The binder, an antibody Fv, covers a patch of β-strands and adjoining loops and helices on the M protein trans-acting positive regulator (MGA) HTH domain-containing protein of Clostridium septicum.

Target sequence, possibly a single domain: MFKENLLESSEKIEIEILKTLYINNGNFSKYNFCNELHISFPTLKLYIKNINMMFSNHCNGQASIHIIKETILLKYKTDISLDNFISIYRKFIKI

Starting heavy and light chains: VH: EVQLVESGGGLVKPGGSLKLSCTASGFTFSTYAMSWVRQTPEKRLEWVAFILNDGINAYYPDTVKGRFTISRDNAENTLYLQMSSLKSEDTAIYYCARERQGDADYWGLGTTLTVSS VL: DIQMTQSPSSLSASLGGRVTITCKASQDVRRHLAWYQHKPGKGPRLLIHYASELAPGIPSRFSGSGSGRDYSFSISNLEPEDVATYYCLQVYDDISFGAGTKLELK

This is the structural model for those sequences.
């Protein structure tokens, strides 16, 4: 139960990061992420690393998140809907 | 269709000030970061300013920091560049650009600033 | 500041031919490099982003490659509309441009 709640919270934050980047056309403030998610920047970096690893391992690098100075960037190769984009990610975190 | 239309260029003496505007249409302006880029008479391109869609997070190169201010009005779909303490080196064509995924994917036609005695 | 050294400064080539332009960054730019086409009286046009990815609507005769500090851009099957100045641009740190390459037809 405790472990499941921690994993669920981590996965929810990862999905929230992806949704936020997608709807803002791939540019978002590092500080706004930390403030809105109530996390530190080192913790945000760990979430980004996990997201990038999932896309690299399971999606042939279809998407990636980059930290450029004070900005967080989302790059993705295929023009897909938000729902499909998130569904691809959800599929792999449940495996 | 995406359109970016710059205006407000002109002739200004050294030390003067000028404000450029860029009106956006054909996309949801409030969800895009925006930038200003200039082309010098020598045909070099130089980044001038960048602002996130929140209108708060803005960045500048050292060459203009403290003299130029980028701002935006998301309700009016307009980007601004306030320039002060102008120098002859600021003479250029100034382009407004839309930023998507860290890249300037659409540019206007530019507006010309001449700084001359 | 990241300096971009673009070569050559000008090119002359035949229709249907192939040209290659290079950019060398003073530091690793982690593939955060784009290529733009610029014609007089128009705004720049994004061709390639993230070193090798075609922008939407750009034909596959344009291509990009590279990593680290060393990047290349090529146009195959040259057409009259390709007469322009081409710029590389790094967006990794404080955005900076190459000096440009003017392409003309023989």

All structures and binding changes here are computed predictions, unconfirmed by measurement. Numbering is sequential along each chain. At the start, the heavy chain meets target Asn24, Asn25, Asn27 and Tyr76, the light chain meets target His66, Ile68 and Lys77, and both reach target Lys69 or its neighbours and Lys75. Each trial alters the parent sequence, meaning the best design so far, and is compared with it.

Do light His32→Arg, Glu53→Ser and Ala55→Gln impair predicted binding? Yes, severely, so the changes are dropped. Light His32 hydrogen-bonds to target His66 and rests against Ile68, light Glu53 lies against target Lys77, and light Ala55 has no lasting contact. The variant cannot be placed reliably. Arginine may sit poorly so near target Lys75, but no change is isolated.

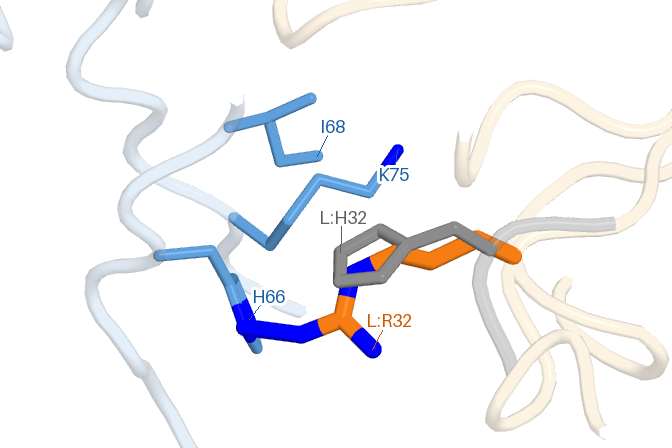
Light His32→Arg near target His66, Ile68 and Lys75, with the old side chain gray, the new one orange and target residues blue. Throughout, dashed lines are the polar contacts of just the one model drawn; the text counts only contacts that most of the models share.

Is predicted binding lower or higher after heavy Asn57→Thr? Higher, and this becomes the parent sequence. In CDR-H2, asparagine grazes target Ser29 and Asn32, whereas threonine grazes Ser29 and Glu70. Nearby heavy Tyr59 gains contact with target Lys69 and hydrogen bonds to the backbone of Glu70 and Thr71, although contacts with target Leu74 and Ile68 are lost elsewhere. The branched threonine may help indirectly, by settling its loop.

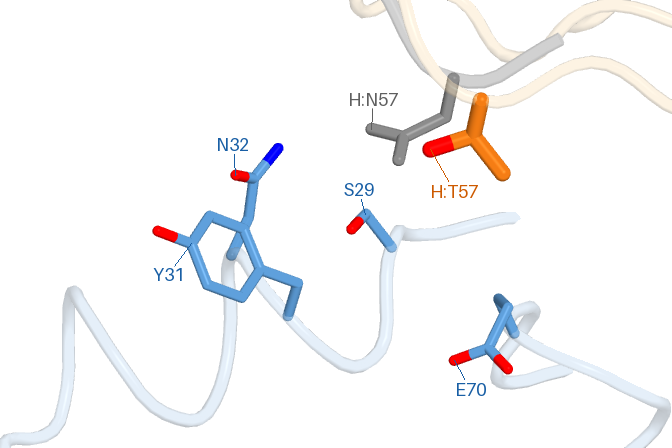
Heavy Asn57→Thr near target Ser29, Tyr31, Asn32 and Glu70.

After heavy Asn53→Asp, heavy Gly102→Ala and light Tyr50→Lys, is the binder predicted to bind more or less avidly? Far less avidly, and the parent sequence stays. Heavy Asn53 hydrogen-bonds to target Asn24, the heavy Gly102 backbone bonds to target Asn27, and light Tyr50 lies against target His66 and Lys75. No dependable binding arrangement emerges for the variant. An added methyl could crowd CDR-H3, or the new lysine could repel target Lys75.

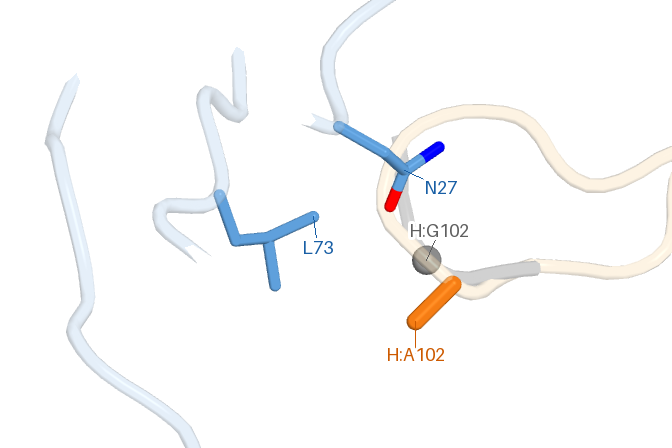
Heavy Gly102→Ala near target Asn27 and Leu73, with the variant laid onto the earlier design's pose.

Does light Glu53→Ser alone impair predicted binding? No; binding is left intact, and the parent sequence stands. Glutamate rests against target Lys77 without a salt bridge, while the shorter serine only brushes it. That contact seems dispensable, and this change alone is unlikely to explain the first trial.

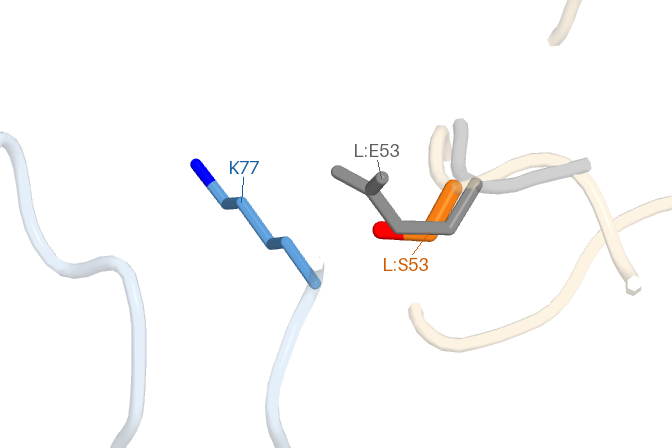
Light Glu53→Ser beside target Lys77.

Is predicted binding lower or higher after heavy Arg100→Ile and light Pro56→Asn? Lower, so neither is kept. In CDR-H3, arginine hydrogen-bonds to target Tyr76; isoleucine cannot, and leans on target Asn25 instead. Light position 56 makes no stable contact either way. The lost bond is a plausible cause, though an indirect effect of replacing proline remains possible.

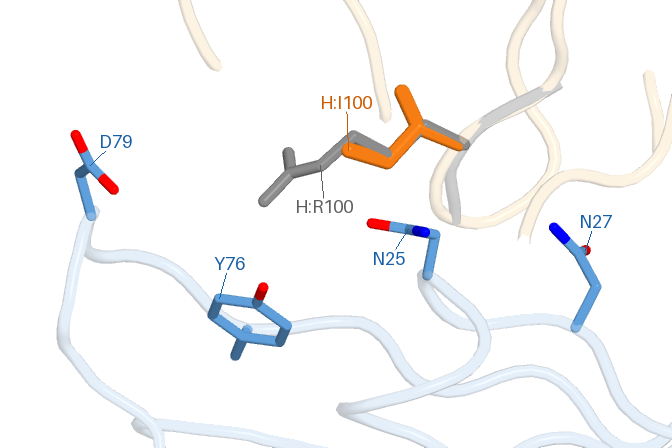
Heavy Arg100→Ile near target Asn25, Asn27, Tyr76 and Asp79.

After light Arg31→Glu, His32→Phe and Glu53→Ser, is the binder predicted to bind more or less avidly? More avidly, and all three enter the parent sequence. Phenylalanine gives up histidine's hydrogen bond to target His66 but spreads across His66, Ile68, Leu73 and Lys75, a surface with nonpolar carbon to bury. Light Arg31 has no steady partner, while glutamate brings a complementary charge to the fringe of target Lys77, which light Ser53 also skims. Elsewhere, light Tyr50 gains a bond to target Ser64, and bonds to target Asn27 and Asn32 lapse. Since serine alone is neutral, the CDR-L1 changes probably matter more, but they cannot be separated.

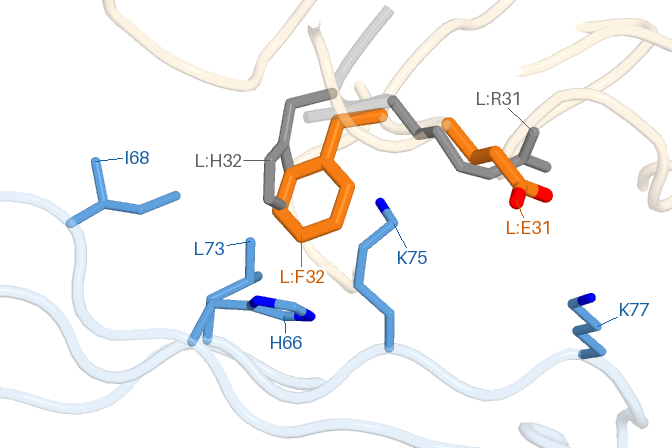
Light His32→Phe and Arg31→Glu near target His66, Ile68, Leu73, Lys75 and Lys77.

Do heavy Ala33→Leu, Glu99→Tyr and Arg100→Ile impair predicted binding? Yes, greatly, and they are discarded. Heavy Ala33 sits against target Asn27, heavy Glu99 grazes target Asn25 and Asn27, and heavy Arg100 now has a salt bridge to target Asp79 as well as its bond to Tyr76. The modelled complex becomes too uncertain to read. Bulkier residues may crowd target Asn27, while isoleucine cannot supply arginine's polar contacts.

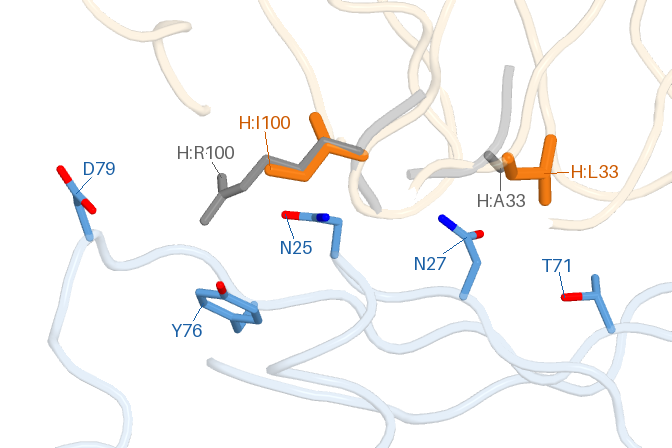
Heavy Arg100→Ile and Ala33→Leu near target Asn25, Asn27, Thr71, Tyr76 and Asp79.

Is predicted binding lower or higher after light Ser52→Asp? Neither; it is essentially the same, and the change is not adopted. Serine in CDR-L2 has no regular partner, whereas aspartate forms a salt bridge with target Lys77. An exposed charge pair may gain little over the contacts each partner already makes with water.

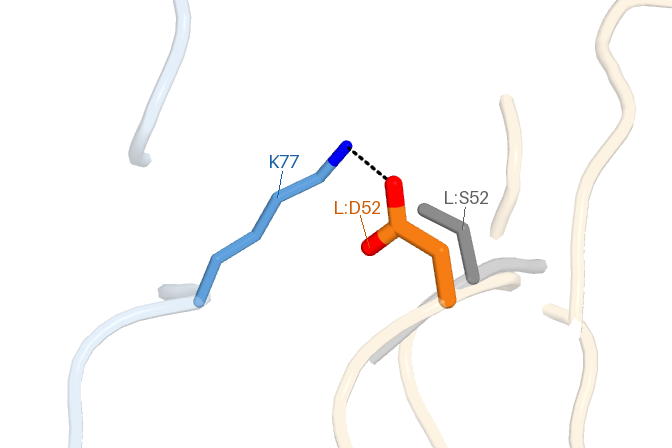
Light Ser52→Asp beside target Lys77.

After heavy Thr57→Phe, heavy Arg100→Tyr and light Arg30→Lys, is the binder predicted to bind more or less avidly? Much less avidly, so the parent sequence remains. Phenylalanine turns threonine's glancing contacts into packing against target Ser29 and Tyr31. Tyrosine keeps arginine's contacts with target Asn25 and Tyr76 but lacks the charge to pair with Asp79. Lysine loses the hydrogen bond from light Arg30 to target His66. Every replacement of heavy Arg100 accompanies a predicted loss, which suggests it matters, though it is never changed alone.

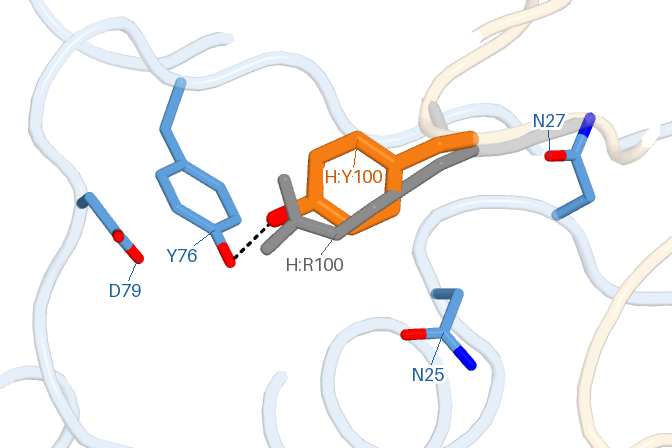
Heavy Arg100→Tyr near target Asn25, Asn27, Tyr76 and Asp79.

Do heavy Leu52→Pro and light Phe32→Ile impair predicted binding? Yes, badly, and both are set aside. Leucine covers target Asn27, Ser29 and Thr71, none of which proline holds. Isoleucine keeps target His66 and Lys75 but loses Ile68 and Leu73. The binder shifts, breaking polar contacts with target Thr71 and Lys69. Proline may distort CDR-H2, although both changes remove packing.

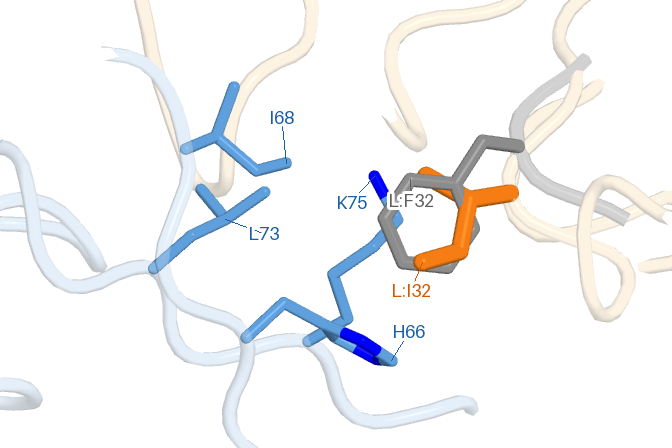
Light Phe32→Ile near target His66, Ile68, Leu73 and Lys75.

Is predicted binding lower or higher after heavy Thr57→Ser and Ala104→Leu? Far lower, and the parent sequence is retained. Threonine skims target Ser29, Glu70 and Thr71, but serine, lacking the methyl, skims only Ser29. Neighbouring heavy Leu52 and Tyr59 also lose contacts along target Lys69 to Thr71. Heavy position 104 stays clear of the target, so any harm from leucine would be indirect, perhaps through the shape of CDR-H3.

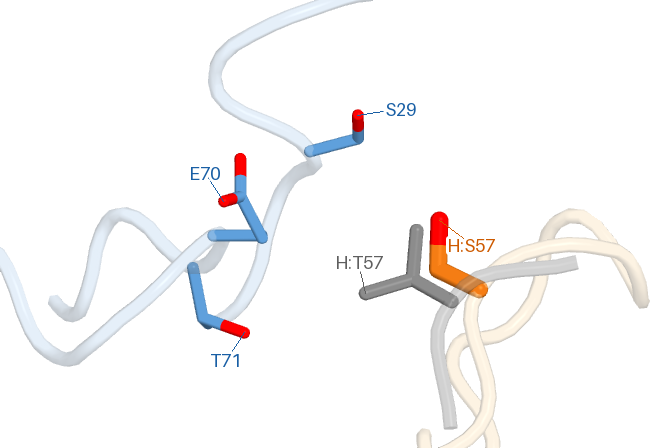
Heavy Thr57→Ser near target Ser29, Glu70 and Thr71.

After heavy Asp103→Gly, is the binder predicted to bind more or less avidly? Far less avidly, so aspartate stays. Its salt bridge with target Lys75 vanishes, glycine offers no replacement, and light Tyr50 loses its bond to target Ser64. This lysine is hemmed in by both chains, so it probably needs a countercharge more than an exposed one does. Glycine may also loosen CDR-H3.

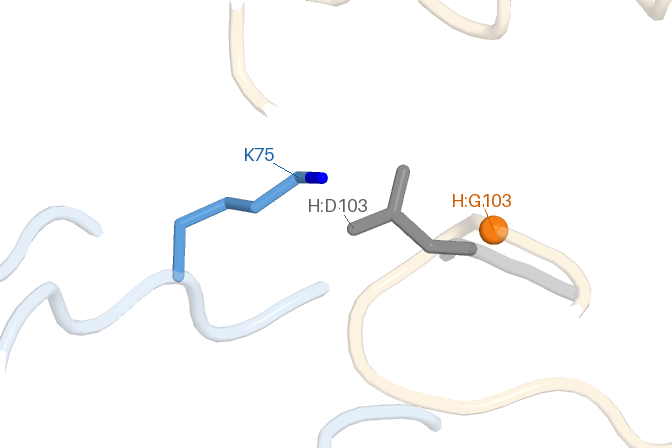
Heavy Asp103→Gly beside target Lys75.

Do light Arg30→Lys and Val91→Asn impair predicted binding? No; binding is about the same, and neither is carried forward. Lysine again forfeits arginine's bond to target His66, while asparagine in CDR-L3 brushes target Ile68 and Lys75 just as valine does. The bond appears expendable, which casts suspicion on the heavy changes that accompanied this lysine earlier.

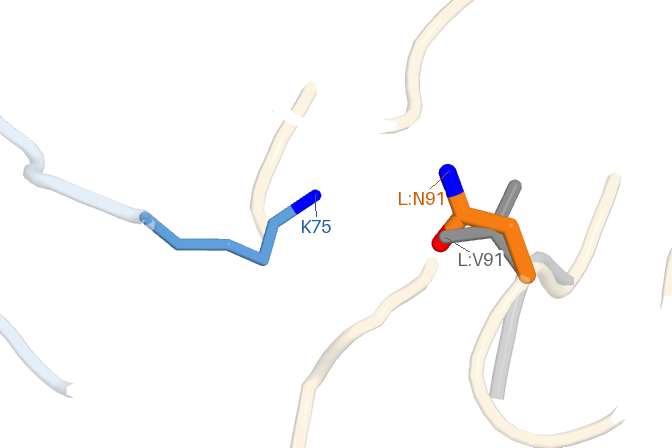
Light Val91→Asn beside target Lys75.

Is predicted binding lower or higher after heavy Tyr59→Asn and Glu99→Asn? Higher, and both join the parent sequence. Heavy Asn59 merely grazes target Lys69 and Thr71, surrendering tyrosine's packing and its hydrogen bonds to Glu70 and Thr71. Heavy Asn99, however, hydrogen-bonds to target Asn27, which glutamate only skims. Light Tyr92 also gains a hold on target His66, and light Tyr50 on target Tyr76. A neutral amide may suit this asparagine-rich spot better than a charge, but neither change is tested alone.

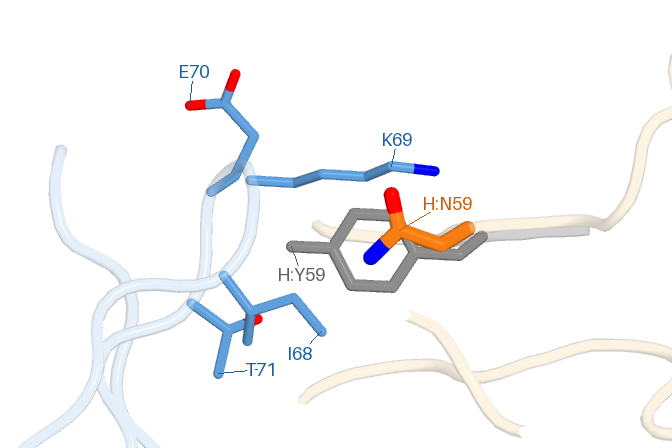
Heavy Tyr59→Asn near target Ile68, Lys69, Glu70 and Thr71.

After heavy Thr57→Asn, heavy Asn99→Glu and light Phe32→His, is the binder predicted to bind more or less avidly? Much less avidly, and these returns to starting residues are rejected. Heavy Asn57 trades contact with target Glu70 for a hydrogen bond to Ser29, and heavy Glu99 loses the bond to target Asn27. Light His32 bonds to target His66 and touches Ile68 but gives up Ser64, Leu73 and Lys75. Light Glu31 also loses the salt bridge it now has with target Lys77. The new hydrogen bonds apparently do not repay these losses.

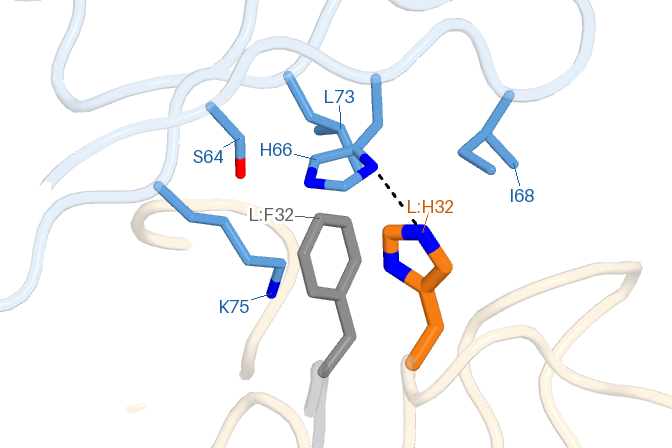
Light Phe32→His near target Ser64, His66, Ile68, Leu73 and Lys75.

Do light Tyr92→Phe and Asp94→Val impair predicted binding? No; it is essentially unchanged, and the parent sequence stands. Phenylalanine keeps both the packing and the backbone bond to target His66, so the hydroxyl seems unnecessary. Valine replaces a salt bridge to target Lys69 with faint contacts to Ile68 and Lys69, at no evident cost.

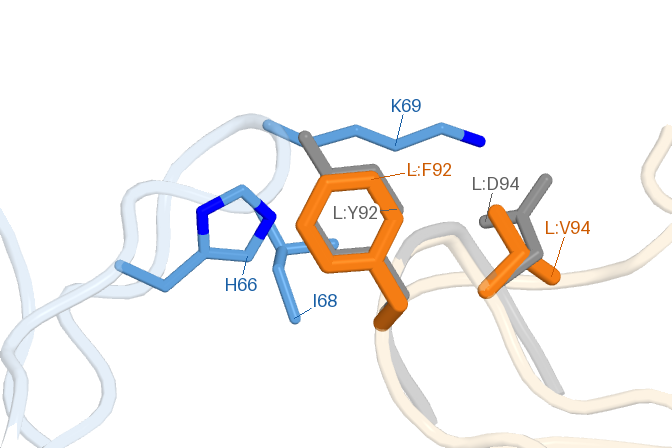
Light Tyr92→Phe and Asp94→Val near target His66, Ile68 and Lys69.

Is predicted binding lower or higher after heavy Thr57→His and light Phe32→Leu? Neither, so they are not kept. Histidine retains threonine's contact with target Glu70, adds Tyr31 and hydrogen-bonds to Ser29. Leucine holds target His66 and Lys75 but loses Ser64 and Leu73, and light Tyr92 lets go of target His66. A gain may offset a loss, or both changes may simply be tolerated.

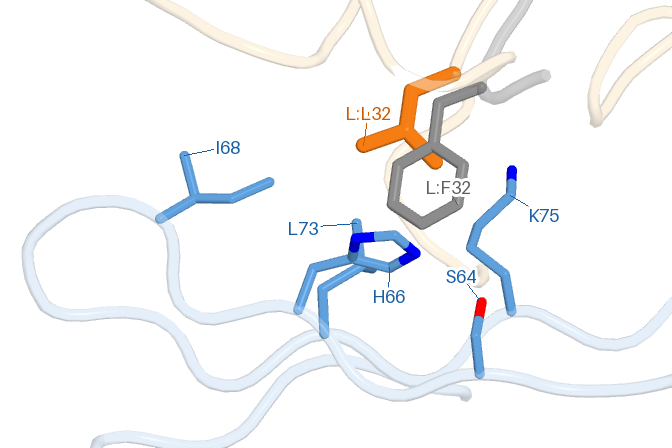
Light Phe32→Leu near target Ser64, His66, Ile68, Leu73 and Lys75.

After light Asp94→Met, is the binder predicted to bind more or less avidly? Apparently neither, and the parent sequence stays. Methionine lies along target Lys69 in place of aspartate's salt bridge. As with valine, the charge at this loop seems optional.

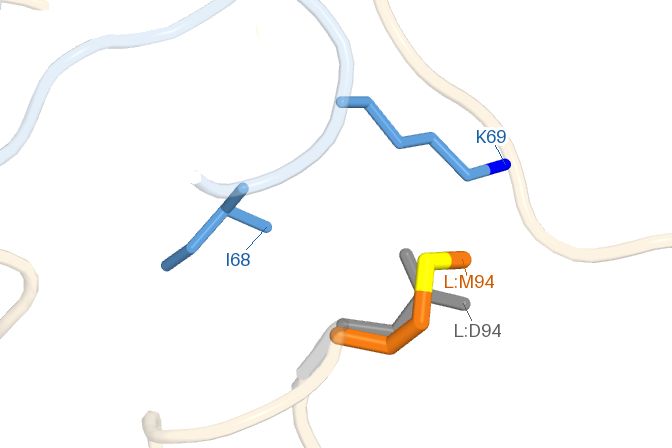
Light Asp94→Met near target Ile68 and Lys69.

The best design overall carries heavy Asn57→Thr, Tyr59→Asn and Glu99→Asn with light Arg31→Glu, His32→Phe and Glu53→Ser. It is predicted to bind far better than the starting design, with a confidently modelled interface.

Final sequence: VH: EVQLVESGGGLVKPGGSLKLSCTASGFTFSTYAMSWVRQTPEKRLEWVAFILNDGITANYPDTVKGRFTISRDNAENTLYLQMSSLKSEDTAIYYCARNRQGDADYWGLGTTLTVSS VL: DIQMTQSPSSLSASLGGRVTITCKASQDVREFLAWYQHKPGKGPRLLIHYASSLAPGIPSRFSGSGSGRDYSFSISNLEPEDVATYYCLQVYDDISFGAGTKLELK

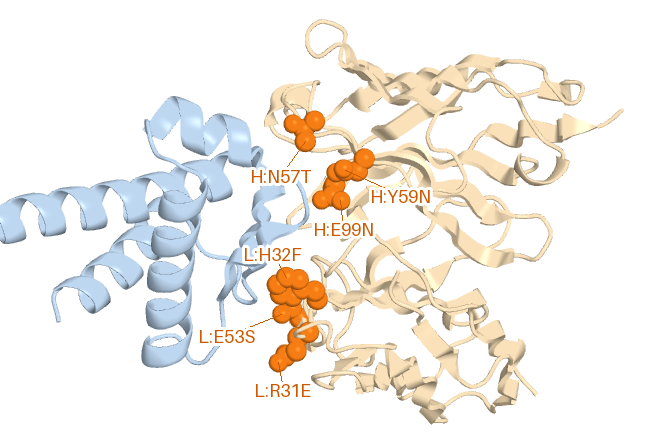
The final complex, with the target pale blue, the binder pale orange and side chains that differ from the start as orange spheres.

For this target, the predictions most clearly favor an acid at heavy 103 to pair with target Lys75, and threonine over asparagine at heavy 57 beside target Glu70. Evidence from combined changes supports arginine at heavy 100 by target Tyr76, a neutral amide at heavy 99 and leucine at heavy 52 by target Asn27, and a nonpolar side chain, such as phenylalanine, at light 32 over target His66 and Lys75. Light Glu31 and Tyr50 complement target Lys77. Heavy Thr31, Tyr32 and Gln101 hydrogen-bond to target Asn25 in both the starting and final models, though they are never varied.

The predictions argue against removing the partner of target Lys75 and, less certainly, against new positive charge near it, bulk around target Asn27 or proline at heavy 52. They show little reward for an extra salt bridge to target Lys77, and little need for one to target Lys69.